The binder covers a patch of a cupin domain-containing protein where strands bearing hydrophobic side chains meet several loops and the target's C-terminal stretch. It is a 67-residue minibinder that presents two helices and a tail to this surface.

Target sequence: MKMFVRRHFLIATFVLVSIAGCANESSTAPAVSSQNLLDKVDYTILGDKFSYPATDSPQITSAVITIPAGKETGWHLHEAPLYAYILEGVLEVTYKKVDGTEITNTYNSGEAIMEALQIEHNGKNNTKSDVKILVVSIGSPDLQNTVKLP

Starting binder sequence: SPEEIYFRFKEFVLLFQRYLSSTGNASPEQVELLETLIDREIEMRRALREWSAAGGGNFKEKNEREI

Predicted starting complex, target first:
Amino acid sequence: MKMFVRRHFLIATFVLVSIAGCANESSTAPAVSSQNLLDKVDYTILGDKFSYPATDSPQITSAVITIPAGKETGWHLHEAPLYAYILEGVLEVTYKKVDGTEITNTYNSGEAIMEALQIEHNGKNNTKSDVKILVVSIGSPDLQNTVKLP
Amino acid sequence: SPEEIYFRFKEFVLLFQRYLSSTGNASPEQVELLETLIDREIEMRRALREWSAAGGGNFKEKNEREI
Repeated sequence: MKMFVRRHFLIATFVLVSIAGCANESSTAPAVSSQNLLDKVDYTILGDKFSYPATDSPQITSAVITIPAGKETGWHLHEAPLYAYILEGVLEVTYKKVDGTEITNTYNSGEAIMEALQIEHNGKNNTKSDVKILVVSIGSPDLQNTVKLP
Repeated sequence: SPEEIYFRFKEFVLLFQRYLSSTGNASPEQVELLETLIDREIEMRRALREWSAAGGGNFKEKNEREI
């Protein structure tokens, strides 16, 4: 696999609705707003490019994973692209590549990632409270969303 | 059975990947071999599912976590 890492600069356009007014100006009314978590990303958290599965039969699987204090997922990998959003807690993930690279990342509540694809990793909760993760696997009939390593 | 052969091959591929990760010095040729083996495993899985769906076998995936 050729690893050609392209860093896309996510230009966070802050749409600030600021109203500077004289004394006695009314407050702004609440409005619909948004904040990007991911924006048109085509790479995993480790910087590898990925593609949607080539299928006419998509299989979306989603769940909330709870990792109790002091517990871990175990070593595994994904064949299907996986979106993860940290609902609560602090998740530590260690990645181990076949070239000897070992990376440990920390993901906090409110962060979204596209998880590593075909790369073994292990998620640990080194804190004293639950970690909860919303996951969405973008799968197909021929891909296994999660493969446990022996 | 074809199912047993597939699961032994899948285990081999996973052990090979874990071996390369544990040594941490995979050559470009070993990386390419691993990528090829992964592709073949997925192709075998698909072929066995299609054969089973046509009434030829009873292939079932097992021990997979959905997430």

All structures and effects on binding here come from computed models of the complex, not from measurements. Each trial mutates the parent, meaning the best design so far.

Problem 1. Binder Arg46 forms a salt bridge with target Asp142, while binder Arg65 rests on target Thr146, near the like charge of Lys148. What does R46V+R65H do?

Solution. Predicted affinity is essentially unchanged, and the parent stays. Val46 still touches Asp142 without pairing charges, and the His65 backbone hydrogen-bonds to Thr146. Losing an attraction may offset relieving a repulsion, or both may matter little.

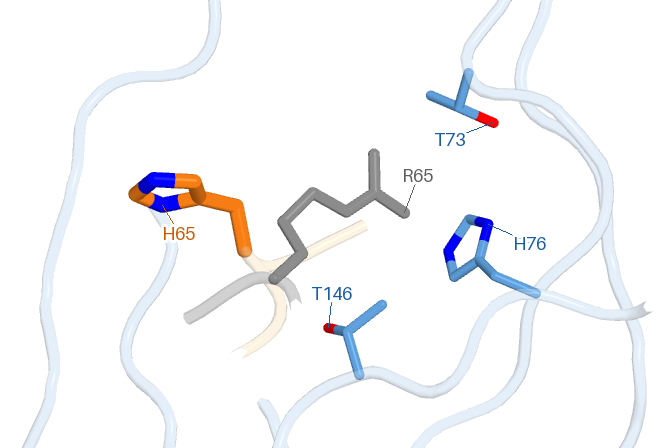
R65H, with the old side chain gray, the new one orange, and target Thr73, His76 and Thr146 blue. Dashes in these pictures mark polar contacts in a single prediction; the text counts only contacts that most of the models share.

Problem 2. Binder Glu35 has no lasting target contact. Binder Arg49 lies against target Pro141, hydrogen-bonds to its backbone and pairs with Asp142. How does E35L+R49Q fare?

Solution. The predicted effect is neutral, so neither mutation is kept. Gln49 preserves the bond to Pro141 but gives up the salt bridge, suggesting that this charge pair is dispensable.

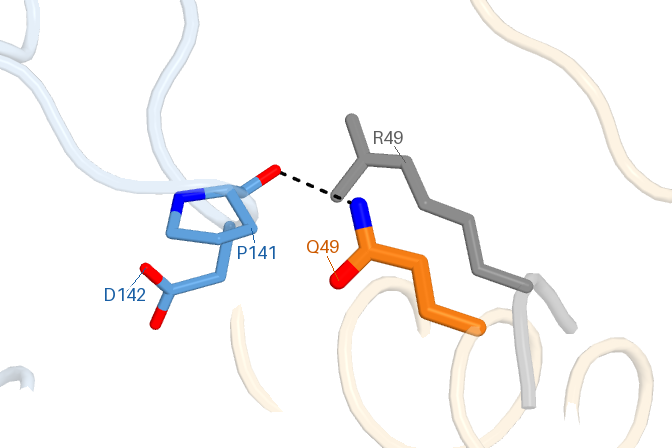
R49Q beside target Pro141 and Asp142.

Problem 3. Binder Gln17 hydrogen-bonds to the backbone of target Gln118. Binder Arg45 pairs with target Glu79, bonds to the Asp142 backbone and touches Gln144. What follows from Q17T+R45N?

Solution. The pair is predicted to diminish binding and is dropped. The binder cannot be placed reliably, so its new contacts are unknown. Both replacements are shorter and may fail to reach the old partners.

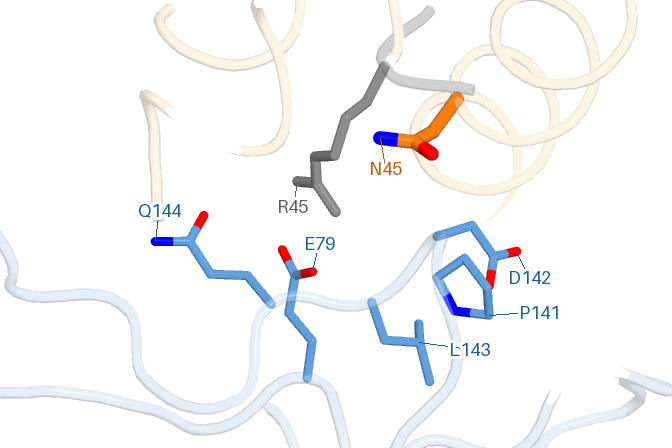
R45N with target Glu79 and Pro141 through Gln144.

Problem 4. Binder Ile42 leans on target Leu143, and binder Arg49 engages target Pro141 and Asp142. What happens with I42Y+R49K?

Solution. Predicted affinity holds level, and the parent remains. Tyr42 meets target Glu79 and hydrogen-bonds to Gln118, while Lys49 keeps the Pro141 backbone bond. Binder Ser21 loses its bond to target Glu120. The gains and losses plausibly balance.

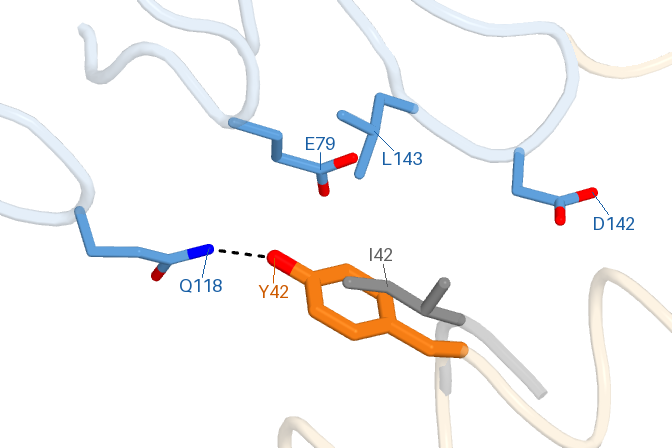
I42Y among target Glu79, Gln118, Asp142 and Leu143.

Problem 5. Binder Arg8, in the first helix, makes no persistent contact. In the tail, Arg65 lies on target Thr146 near Lys148. What is the effect of R8E+R65I?

Solution. Predicted affinity increases, and this becomes the parent. Glu8 stays off the interface, while Ile65 settles against target Thr61, Leu82, Val135 and Ser137. Binder Asn63 gains hydrogen bonds to the backbone of target Leu143 and Asn145. A branched hydrocarbon probably suits this largely nonpolar strand surface better than a charge, though Glu8 could also contribute.

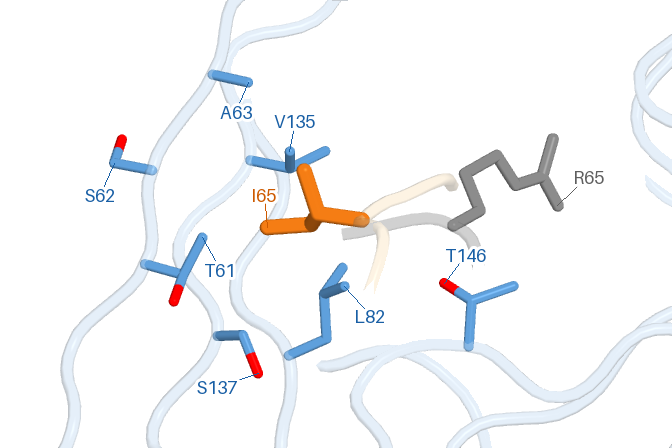
R65I, with the old binder overlaid on the new pose, near target Thr61, Leu82, Val135 and Ser137.

Problem 6. In this parent, binder Glu61 rests against target Gln144. How does E61N compare?

Solution. The predicted effect is negative, and Glu61 stays. Asn61 hydrogen-bonds to Gln144, but binder Lys62 loses its backbone bond to that residue, and binder Asn63 releases the backbone of target Leu143. The new bond seems to come at the expense of the neighbouring tail's alignment.

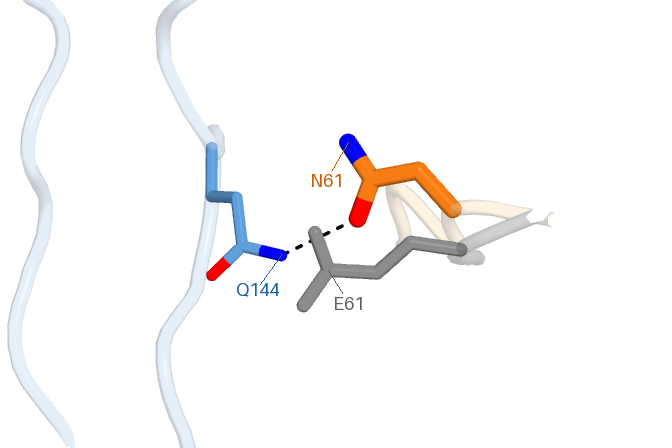
E61N next to target Gln144.

Problem 7. Binder Arg45, in the second helix, pairs with target Glu79 and bonds to the Asp142 backbone. What does R45H do alone?

Solution. No clear change in binding is predicted, so Arg45 is retained. His45 keeps the backbone bond and touches target Gln144, which also gains hydrogen bonds from binder Tyr6 and Glu41. The salt bridge appears replaceable when other polar contacts compensate.

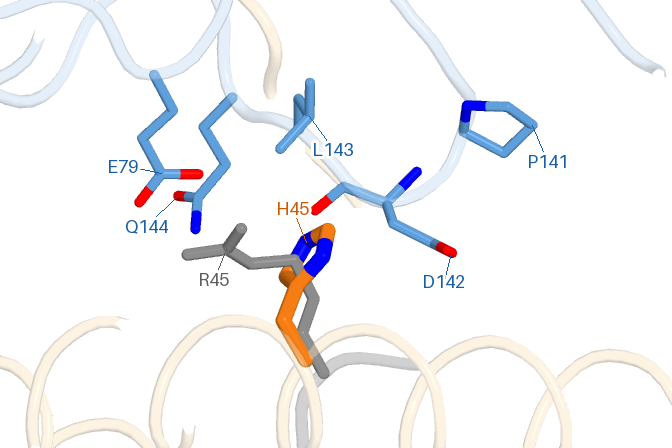
R45H alongside target Glu79, Asp142 and Gln144.

Problem 8. Binder Lys10 grazes target Gln144 and Val147, and binder Ile65 sits on target Thr61, Leu82, Val135 and Ser137. What comes of K10L+I65F?

Solution. Predicted affinity decreases sharply, and the variant is discarded. Leu10 has no stable contact, Phe65 only brushes the target's Ile65 and Thr146, and hydrogen bonds along the tail disappear. The ring may be too bulky for the isoleucine's site, although K10L could share the blame.

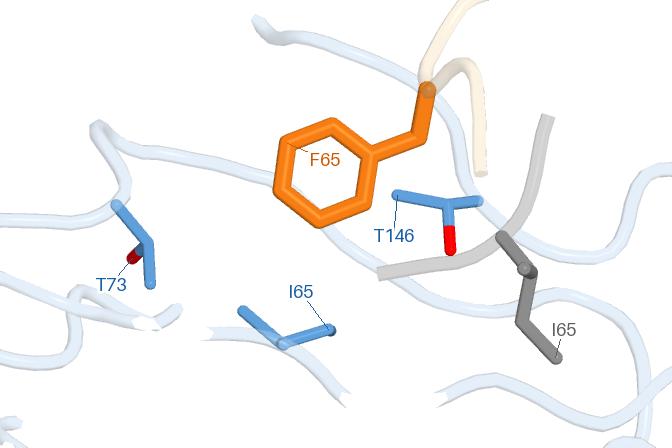
I65F, with the old binder overlaid on the new pose, near target Ile65, Thr73 and Thr146.

Problem 9. Binder Ser21 hydrogen-bonds to target Glu120, and binder Ala26, between the helices, touches target Val98. How does S21A+A26P turn out?

Solution. Together they are predicted to boost binding, and both are carried forward. Ala21 makes only glancing contact, but Pro26 lies against target Val98 and Asp99, and binder Gln17 and Leu34 now reach Val98 too. Closer nonpolar packing, perhaps helped by proline stiffening the loop, may outweigh the lost hydrogen bond. The mutations' separate shares are unknown.

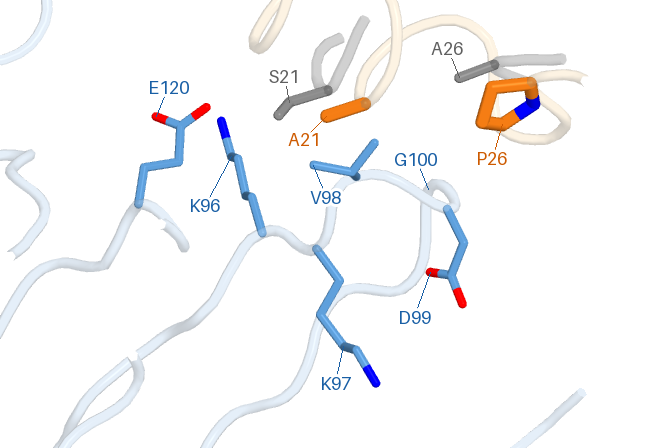
S21A+A26P with target Lys96 through Gly100 and Glu120.

Problem 10. Binder Leu14 nestles against target Val147, Leu149 and Pro150, while binder Arg45 holds target Glu79 and Asp142. What does L14F+R45S bring?

Solution. The predicted effect is strongly negative, leaving the parent in place. No dependable arrangement of the complex emerges, so contacts cannot explain the result. Phenylalanine might crowd the leucine's site, serine might be too short to replace arginine, or both.

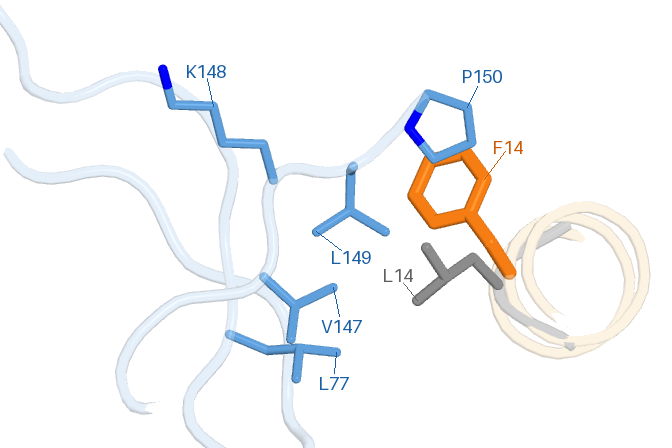
L14F, superimposed on the parent's pose, with target Leu77, Val147, Leu149 and Pro150.

Problem 11. Binder Asn63 bonds to the backbone of target Leu143 and Asn145, and binder Ile65 occupies the strand surface around target Leu82 and Val135. What about N63D+I65Y?

Solution. This pair is predicted to diminish binding and is set aside. Asp63 keeps the Asn145 bond but loses the one to Leu143, possibly because its side chain cannot donate a hydrogen bond. Tyr65 merely skims target Thr146. Like phenylalanine, it leaves the strand site, suggesting that rings fit poorly there, though neither was tried alone.

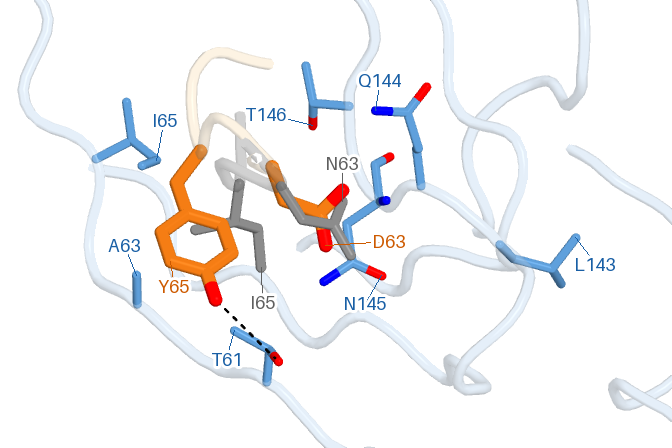
N63D+I65Y near target Thr61 and Leu143 through Thr146.

Problem 12. Binder Leu14 contacts target Val147, Leu149 and Pro150, and binder Glu61 touches target Gln144. How does L14R+E61D perform?

Solution. Predicted affinity decreases, and the parent stands. Arg14 gains a salt bridge to target Glu79 and a hydrogen bond to Gln118 but leaves Pro150. Asp61 bonds to Gln144 while binder Asn63 loses target Leu143, echoing E61N. Either the disturbed tail or a charge amid nonpolar residues could cost more than the new bonds return.

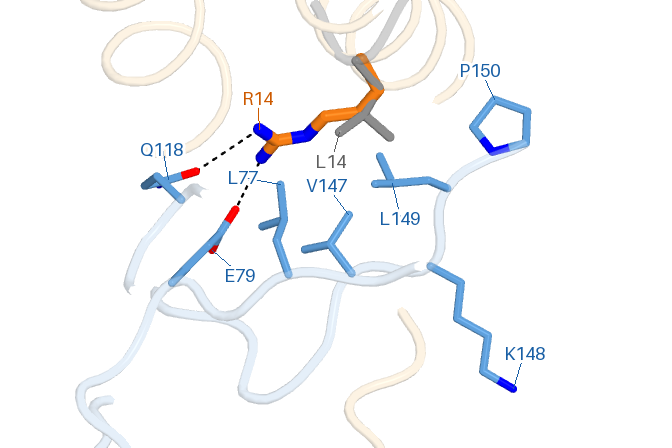
L14R among target Leu77, Glu79, Gln118 and Val147 through Pro150.

Problem 13. Binder Gln17 touches target Val98 and bonds to the Gln118 backbone, while binder Arg45 engages target Glu79 and Asp142. What results from Q17W+R45H?

Solution. The combination is predicted to diminish binding greatly and is rejected. The binder's placement is too uncertain to assign contacts. Since R45H alone is neutral in an earlier parent, suspicion falls on Trp17, which may be too large for the glutamine's space.

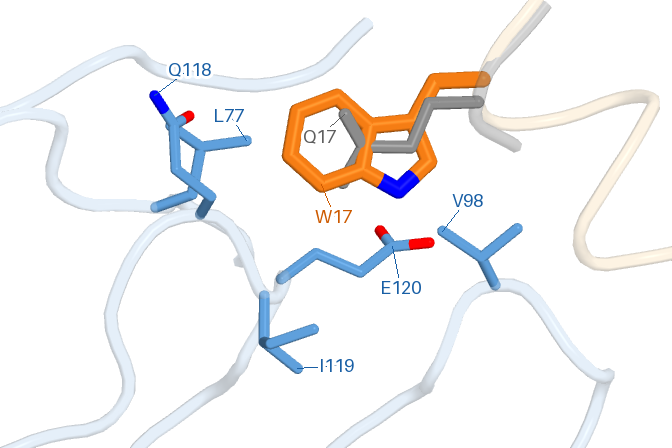
Q17W with target Leu77, Val98 and Gln118 through Glu120.

Problem 14. Binder Arg49 engages target Pro141 and Asp142. Binder Glu66 lies against target Thr73, His76 and Thr146, with its backbone bonded to the last. What does R49Y+E66Y change?

Solution. The predicted effect is negative, and neither is adopted. Tyr49 hardly reaches Pro141, while Tyr66 keeps the backbone bond and trades Thr73 for target Lys148. Binder Lys62 and Asn63 lose bonds to the target. The cost may lie there, or in losing the Pro141 bond that glutamine and lysine both preserve.

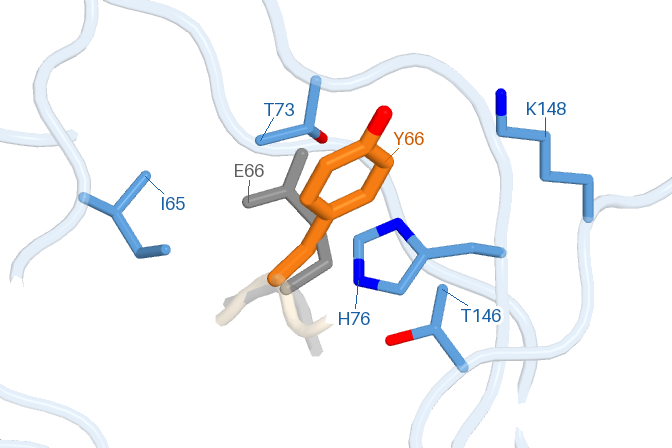
E66Y beside target Thr73, His76, Thr146 and Lys148.

Problem 15. Binder Glu41, in the second helix, sits close to target Glu79. What is expected of E41L?

Solution. The mutation is predicted to boost binding and joins the parent. Leu41 makes no lasting target contact, and binder Lys10 loses a hydrogen bond to target Gln144. The likely benefit is therefore the removal of repulsion between neighbouring negative charges.

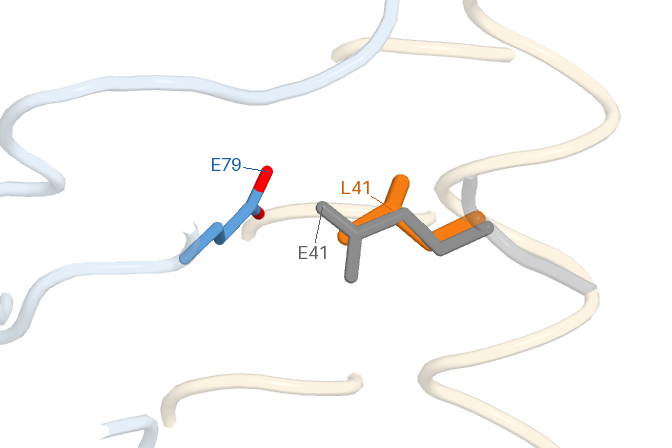
E41L opposite target Glu79.

Problem 16. Binder Pro26 rests on target Val98 and Asp99. Does P26V make a difference?

Solution. Predicted affinity is about the same, so Pro26 stays. Val26 keeps the Val98 contact without touching Asp99, implying that a compact nonpolar side chain suffices and proline's rigidity is not essential.

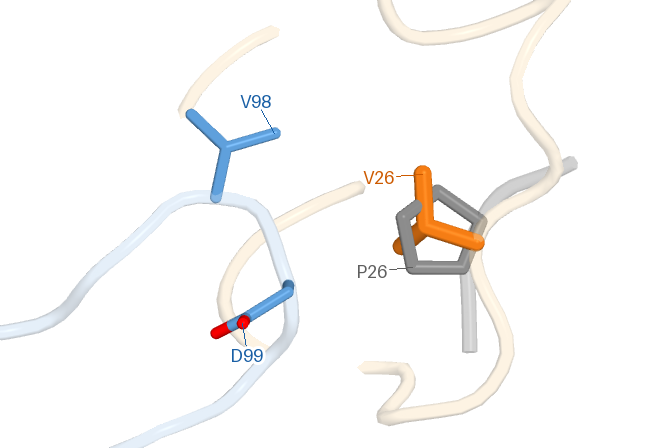
P26V beside target Val98 and Asp99.

The best design carries R8E+S21A+A26P+E41L+R65I and is predicted to bind far better than the starting binder.

Final sequence: SPEEIYFEFKEFVLLFQRYLASTGNPSPEQVELLETLIDRLIEMRRALREWSAAGGGNFKEKNEIEI

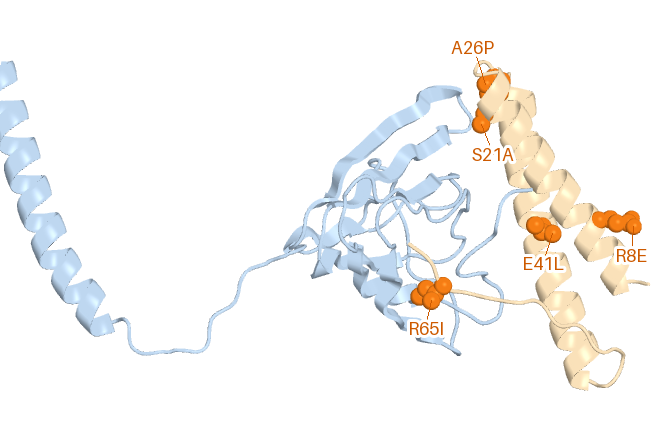
The whole final complex, with the target pale blue, the binder pale orange and the mutated side chains as orange spheres.

The predictions favor a binder whose tail follows target Leu143 through Thr146 and sets aliphatic side chains, Ile65 and Ile67, on the strands. Binder Glu61 and Asn63 appear to support this arrangement: predicted affinity decreases in every variant seen to lose the bond from position 63 to target Leu143.

On the binder's first helix, they favor leucine at 14 against target Val147, Leu149 and Pro150, and glutamine at 17 for the target's Gln118 backbone. Binder Arg18, never varied, pairs with target Glu120. Small nonpolar residues at binder positions 21 and 26 suit the loop around target Val98. On the second helix, positions 45 and 49 seem to need hydrogen-bond donors that reach the target backbone, with salt bridges optional.

The models argue against an acid at binder position 41, near target Glu79. Less certainly, because these mutations come in pairs, they also discourage aromatic rings at 14, 17, 49 and 65, arginine at 14, and short side chains at 45.